# Side-chain replacements in a minibinder for a GRAM domain-containing protein

The target was a GRAM domain-containing protein from the Chryseobacterium group.

Target sequence: MSSPIEIINSTNYIISGEISYMTVFCSSHYFFVKPNTNWESEKRGICPIVQVSAMIRTPRGVFTAKPFVSIGTAYSSFEVIQTRENVFCVTRSRNKTNKKSVILESSDHFF

Starting binder: MTEKEIETVAAKAYFIIAKGDRAALEEMKRELRQFSKDDLRAILEILRGMLSDSDDPEAWAESQGESARELLEFLEEAIAQ

Computed backbone of the complex, before any changes:
Amino acid sequence: MSSPIEIINSTNYIISGEISYMTVFCSSHYFFVKPNTNWESEKRGICPIVQVSAMIRTPRGVFTAKPFVSIGTAYSSFEVIQTRENVFCVTRSRNKTNKKSVILESSDHFF
Amino acid sequence: MTEKEIETVAAKAYFIIAKGDRAALEEMKRELRQFSKDDLRAILEILRGMLSDSDDPEAWAESQGESARELLEFLEEAIAQ
Repeated sequence: MSSPIEIINSTNYIISGEISYMTVFCSSHYFFVKPNTNWESEKRGICPIVQVSAMIRTPRGVFTAKPFVSIGTAYSSFEVIQTRENVFCVTRSRNKTNKKSVILESSDHFF
Repeated sequence: MTEKEIETVAAKAYFIIAKGDRAALEEMKRELRQFSKDDLRAILEILRGMLSDSDDPEAWAESQGESARELLEFLEEAIAQ
């Protein structure tokens, strides 16, 4: 597996955070992501990830997202979302049907 | 150091400031002493940009603002030596 790690900031705020790995041989990665943008690591995702944490800078304060926690995952795409006022979480970015696909209109009809 | 490596060091510094973790701040200072002056200048420039994008000190607790100032002063001093 050689995908870079991706952090999608689906919030209207600056986020910063840490990606933690299963083994000491893989140093943590740190990210700073502007609102509604994506960040990618340089590294390929060969080390299983055990935690992705984020903090969100808002006008009302710095809030800590509910982290993504795993016993070790090969997934390499994560998203920070706001679930309620001043409540955030880090989740895997698995569902791409509406966010990344313009192919939904791949309704090439034979007309 | 590559630009991406420098960026990750600056992002780590920002994360530590935002977290308000004093022990991590001291460890960060020790880590920073191991970089060359050219690398420290690059880290400082990026960190200042990150802090500037985070405009209003109103969003930060007083201790976070103190930590930011402390780390910036540390970097400036290390470069000036």

Every structure and change in binding described here was computed, not measured.

## Round 1

The binder received tyrosine in place of Phe15, which lay against target Ser16, Gly17, Glu18, Tyr30 and Met55, and phenylalanine in place of Trp60, which touched target Arg57. Predicted binding was improved, and this became the parent sequence. Tyr15 kept the same neighbors, Phe60 also reached target Val62, and binder Tyr14 took over from Asp56 as a hydrogen-bonding partner of target Arg57. The smaller ring at 60 may have fitted better, but neither replacement was tested alone.

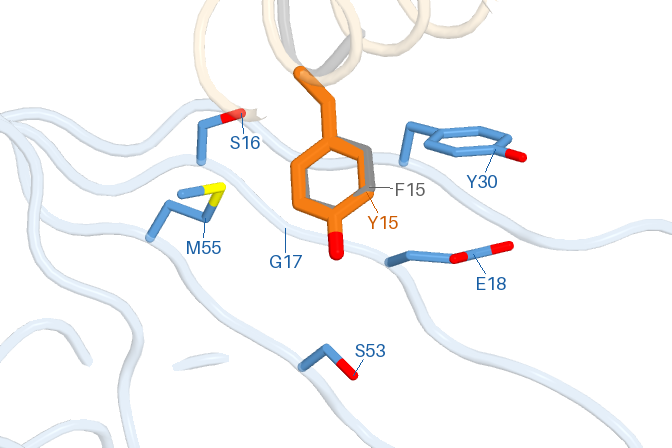
Tyrosine (orange) in place of Phe15 (gray), with target Ser16, Glu18, Tyr30 and Met55 in blue. The close-ups each come from a single predicted structure, whose polar contacts are dashed; the description keeps to bonds found in a majority of the models.

## Round 2

Methionine was tried in place of Tyr14, which touched target Ser16 and Phe32 besides bonding to Arg57, with asparagine in place of Phe60, the neighbor of target Arg57 and Val62. Predicted affinity decreased sharply. The binder shifted, Met14 touched only target Arg57, and Asn60 grazed target Val62. Removing both rings probably cost too much packing.

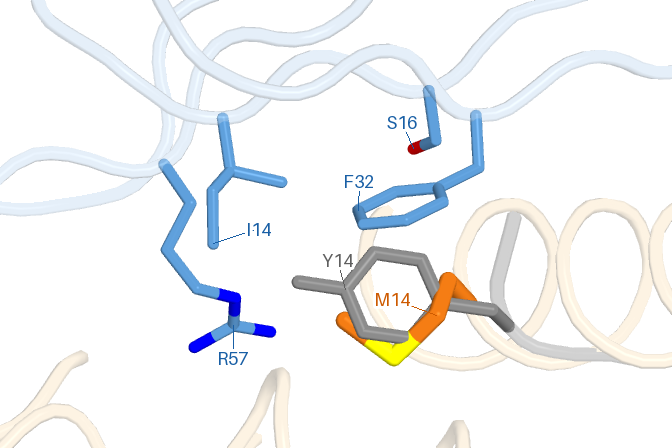
Methionine in place of Tyr14, near target Ser16, Phe32 and Arg57.

## Round 3

Valine went in place of Ala11, beside target Tyr30 and Phe31, and isoleucine in place of Ala59, beside target Pro59. Predicted binding was reduced. The new side chains additionally reached target Phe32 and Arg57, respectively, but binder Lys4 and Ser54 lost their hydrogen bonds. Branched bulk may have disturbed the fit.

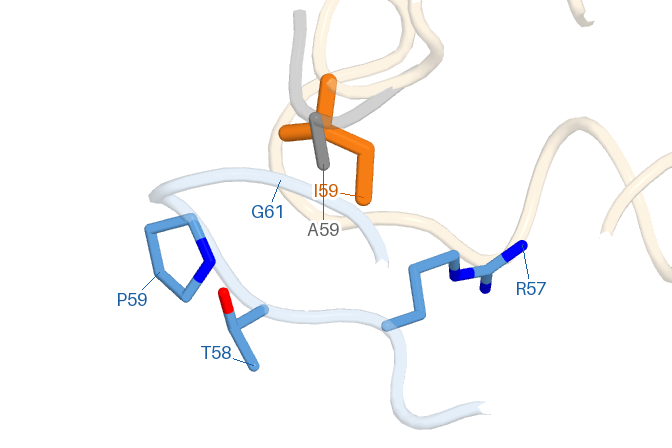
Isoleucine in place of Ala59, near target Arg57 and Pro59.

## Round 4

This round put glutamine in place of Tyr15, which covered the target patch around Tyr30 and Met55, and glutamate in place of Asp56, which touched target Pro59. Predicted affinity decreased greatly. No reliable binding arrangement emerged, leaving no contacts to explain the loss.

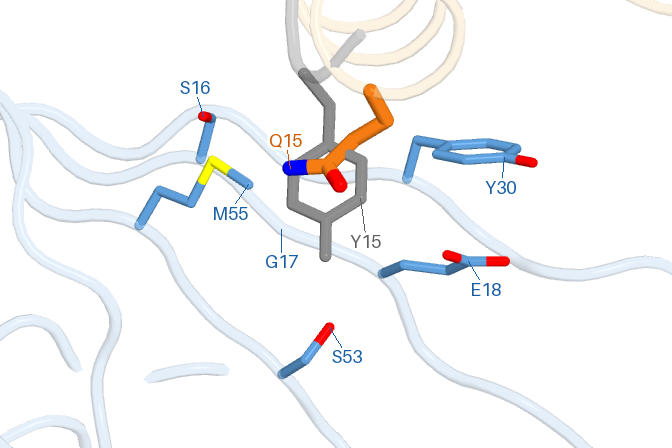
Glutamine in place of Tyr15, near target Ser16, Tyr30 and Met55.

## Round 5

Arginine went in place of Lys4, which met target Glu40 and Glu42. With it came phenylalanine in place of Tyr14, partner of target Arg57, and arginine in place of Tyr15, neighbor of target Glu18. Predicted binding was much reduced. Arg4 kept a backbone bond to target Glu40, and Arg15 formed a salt bridge with target Glu18. However, the binder shifted, carrying Phe14 to target Met55 and Val62. The new charge pair apparently could not compensate for the displaced packing.

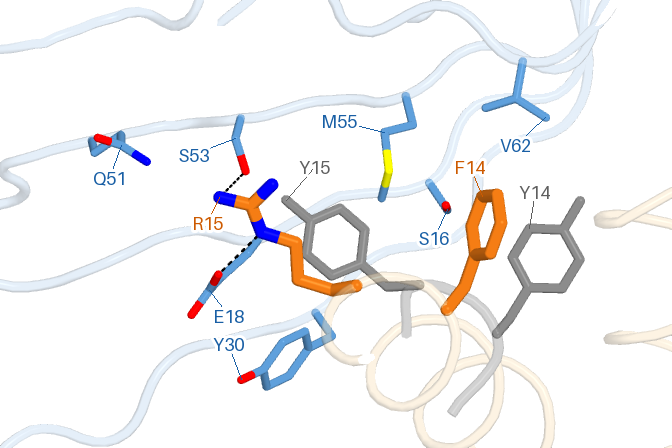
Arginine in place of Tyr15 and phenylalanine in place of Tyr14, near target Glu18, Met55 and Val62.

## Round 6

Glycine was tested in place of Ala18, which grazed target Met55 and Val62, with asparagine in place of Asp56, beside target Pro59. Predicted binding was essentially unchanged, and the parent sequence stayed. Both new residues touched the target only lightly, suggesting that these positions contributed little here.

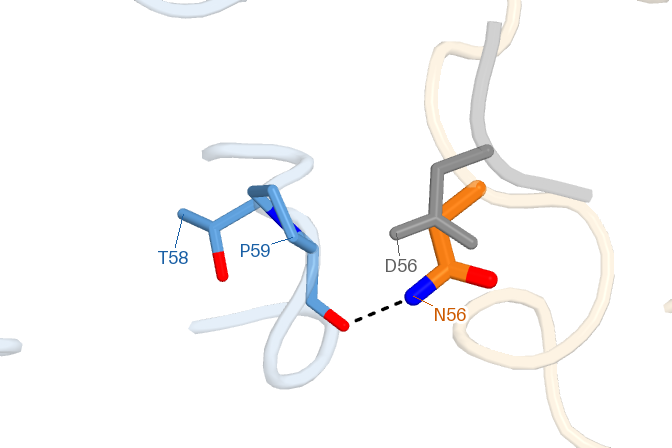
Asparagine in place of Asp56, near target Thr58 and Pro59.

## Round 7

The replacements were arginine in place of Lys12 and leucine in place of Tyr15, both neighbors of target Tyr30. A large decrease in predicted affinity followed, and the complex could not be modelled with confidence. Leucine may have been a poor substitute for a flat ring, although Arg12 could share the blame.

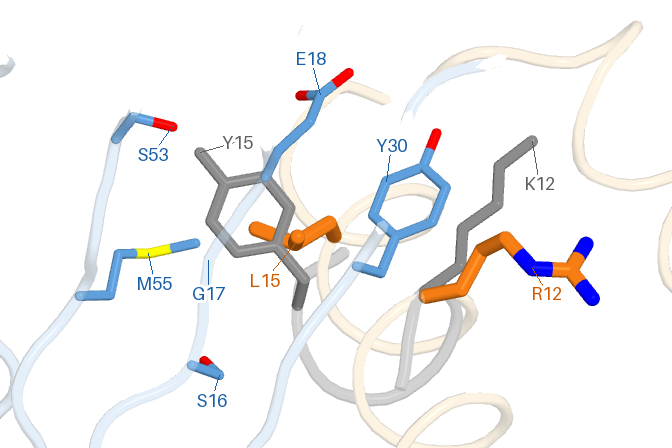
Leucine in place of Tyr15 and arginine in place of Lys12, near target Glu18, Tyr30 and Met55.

## Round 8

The binder took glutamine in place of Tyr14, glycine in place of Ala18 and aspartate in place of Phe60. Both old rings had met target Arg57, while the alanine grazed target Met55. Predicted binding was strongly reduced. Gln14 bonded to target Ser16 but missed Arg57, and Asp60 made no lasting contact. Since Gly18 had been tolerated in round 6, the lost rings were the likelier cause.

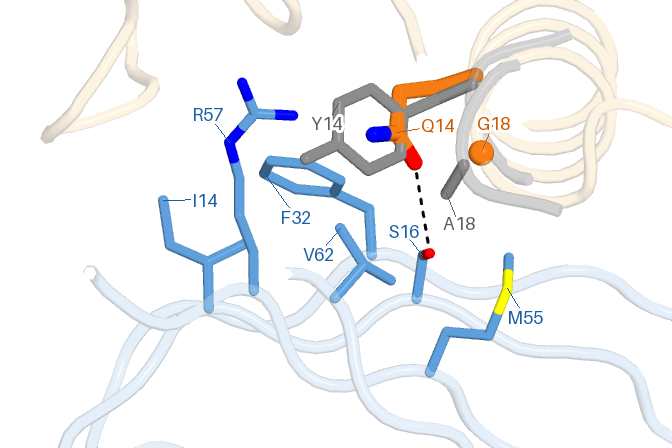
Glutamine in place of Tyr14 and glycine in place of Ala18, near target Ser16, Phe32 and Met55.

## Round 9

Phenylalanine in place of Tyr15, beside target Tyr30, and tryptophan in place of Phe60, beside target Arg57 and Val62, restored the starting residues. Leucine in place of Ala59, beside target Pro59, accompanied them. Predicted affinity decreased. Leu59 spread over target Arg57 to Pro59, but Trp60 missed Val62, and binder Tyr14 and Ser54 stopped bonding to target Arg57. Undoing round 1 plausibly explained part of the decline.

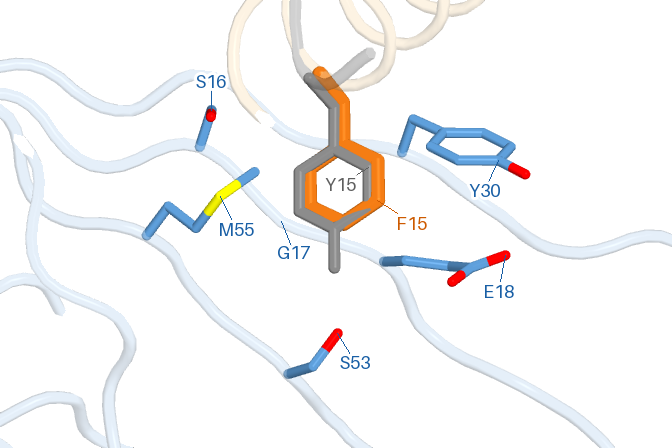
Phenylalanine in place of Tyr15, near target Ser16, Tyr30 and Met55.

## Round 10

Histidine went in place of Ala11, against target Tyr30 and Phe31, and arginine in place of Ala59, against target Pro59. Predicted binding remained about the same, so neither was kept. Arg59 made only glancing contact. His11 bonded to the backbone of target Tyr30 and binder Asp56 to that of target Arg57, while binder Lys4 lost its bond. Gains and losses may have cancelled; size alone evidently did not explain round 3.

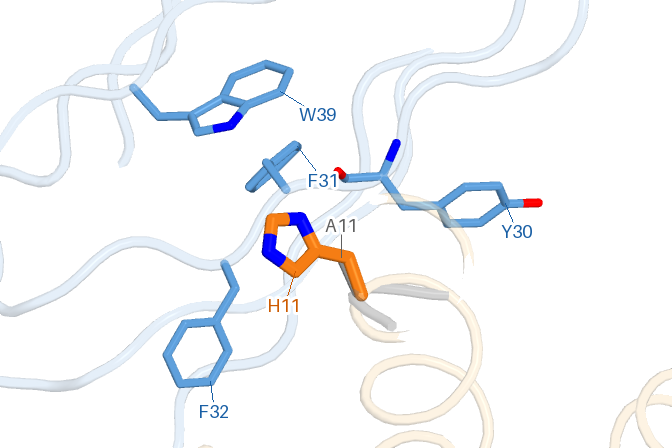
Histidine in place of Ala11, near target Tyr30, Phe31 and Phe32.

## Round 11

Glycine was introduced in place of Lys4, which bonded to the backbone of target Glu40, and asparagine in place of Tyr15, on the patch around target Tyr30. Predicted binding was reduced. Gly4 bonded through its backbone to target Glu42. Asn15 bonded to target Ser16 and Gly17 but no longer reached Glu18 or Tyr30, so the new bonds probably repaid the lost packing only in part.

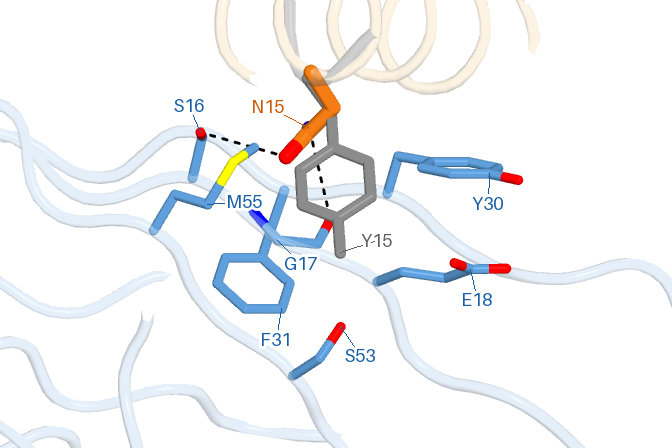
Asparagine in place of Tyr15, near target Ser16, Gly17 and Met55.

## Round 12

Three binder residues contacting target Arg57 changed: phenylalanine in place of Tyr14, alanine in place of Ser54 and leucine in place of Phe60. Predicted affinity decreased steeply. Phe14 still touched target Ser16 and Phe32, but both hydroxyl groups and their bonds to the arginine were gone, and Leu60 hardly reached it. Together, these losses probably loosened the grip on target Arg57.

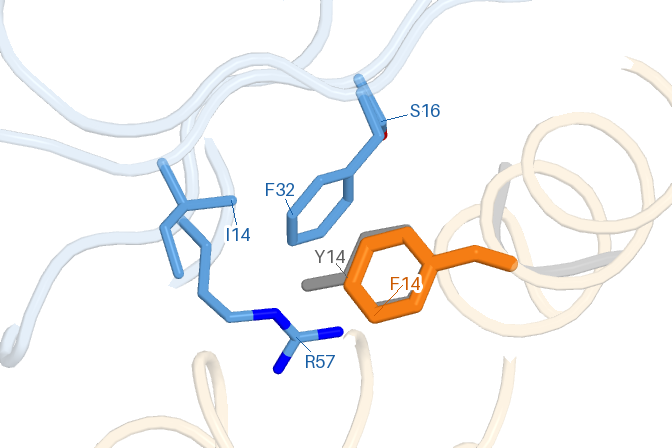
Phenylalanine in place of Tyr14, near target Ser16, Phe32 and Arg57.

## Round 13

Asparagine went in place of Thr8, which bonded to the backbone of target Tyr30, phenylalanine in place of Met50, against target Phe32, and lysine in place of Glu58, which had no stable contact. Predicted affinity increased, making this the parent sequence. Each position kept its previous partners, so the contacts offered no clear explanation. Ring-to-ring packing of binder Phe50 on target Phe32 was one possibility.

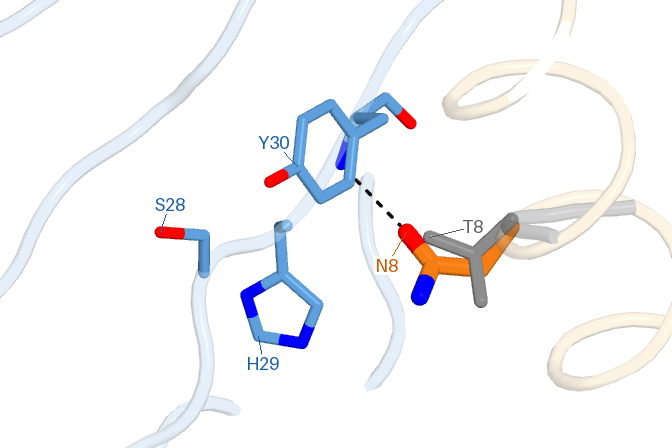
Asparagine in place of Thr8, near target Ser28, His29 and Tyr30.

## Round 14

Glycine was tried in place of Ala11, beside target Tyr30 and Phe31. Phenylalanine in place of Tyr14, which bonded to target Arg57, and proline in place of Leu51, which grazed it, came too. Predicted binding was greatly reduced. The binder shifted, Gly11 barely reached the target, Phe14 left target Ser16, and Pro51 lost contact. Glycine and proline both tend to destabilize helices, which may have compounded the loss of the hydroxyl.

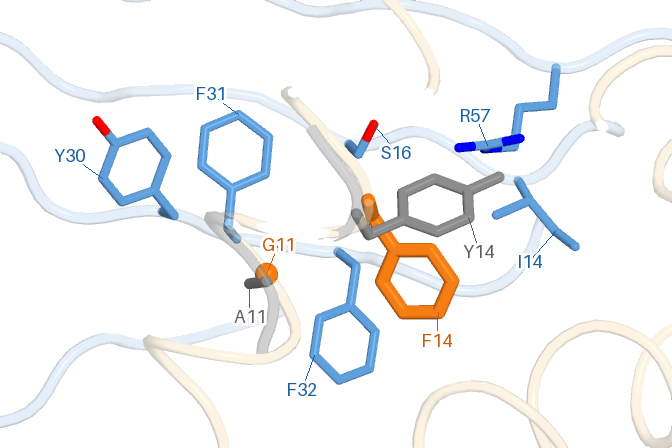
Phenylalanine in place of Tyr14 and glycine in place of Ala11, near target Tyr30, Phe32 and Arg57.

## Round 15

Methionine went in place of both Asn8 and Lys12, which met target Tyr30, and tryptophan in place of Tyr14, which met target Ser16, Phe32 and Arg57. Predicted affinity decreased by a wide margin. No dependable complex was obtained, so any role for lost hydrogen bonds or crowding remained conjecture.

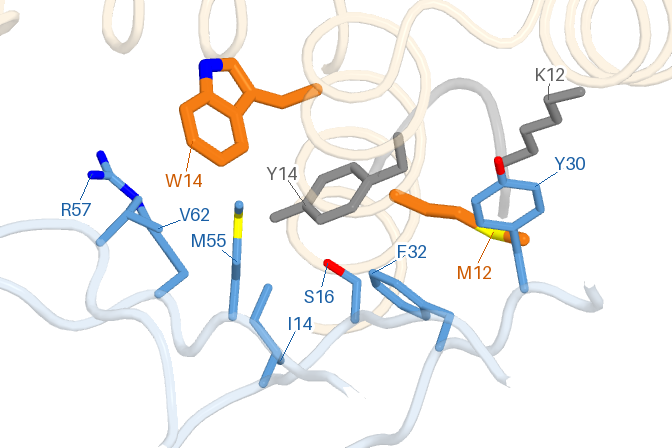
Tryptophan in place of Tyr14 and methionine in place of Lys12, near target Tyr30, Phe32 and Arg57.

## Round 16

The binder received arginine in place of Lys19, against target Met55, and methionine in place of its own Pro57, which had no stable contact. Predicted binding was improved, and both were kept. Arg19 stayed on target Met55. Target Arg57 gained packing from binder Met57, a salt bridge with binder Asp56 and a backbone-mediated bond with binder Phe50. Removing proline may have let the fourth helix settle around the arginine, though that replacement was not isolated.

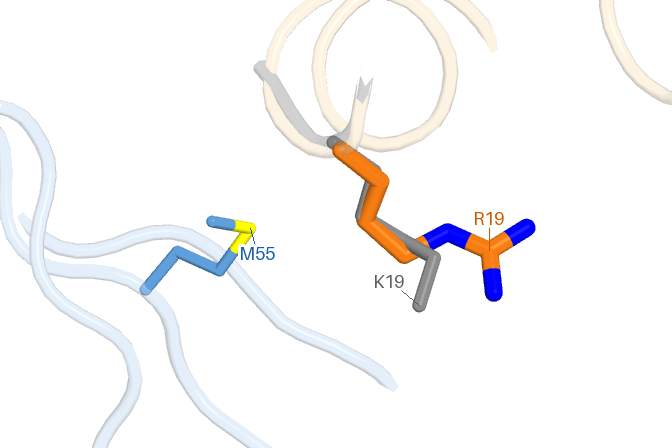
Arginine in place of Lys19, beside target Met55.

## The resulting design

The best design combined rounds 1, 13 and 16. Its interface was modelled confidently, and its predicted binding was greatly improved over the start.

Final binder: MTEKEIENVAAKAYYIIARGDRAALEEMKRELRQFSKDDLRAILEILRGFLSDSDDMKAFAESQGESARELLEFLEEAIAQ

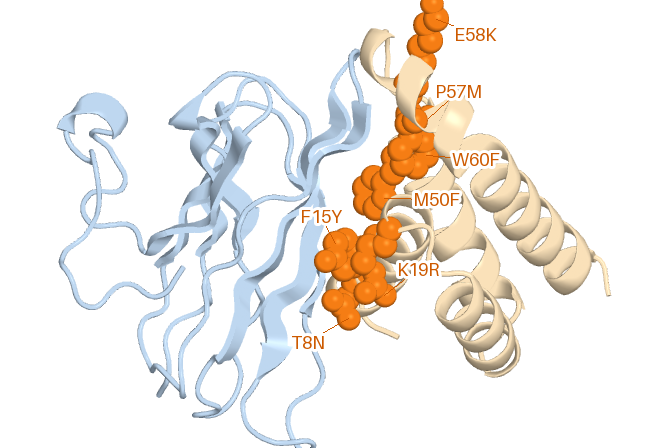
The final complex, with the target pale blue, the binder pale orange and side chains differing from the start as orange spheres.

The predictions favored two tyrosines on the binder's first helix: Tyr14 spanning target Ser16, Phe32 and Arg57, and Tyr15 covering target Ser16 to Glu18, Tyr30 and Met55. Every variant that replaced either fared worse, although always with other replacements present. Nearby, the best design kept hydrogen-bonding side chains at 4 and 8, directed at the backbone of target Glu40 and Tyr30, and a long basic residue at 19 against target Met55.

The predictions also favored surrounding target Arg57 with packing and polar partners: Phe60, Met57 and the acidic Asp53 and Asp56, with Phe50 also resting on target Phe32. They argued against shrinking the ring at 60, placing branched hydrophobic residues at 59, and trading aromatic packing for a new hydrogen bond or salt bridge.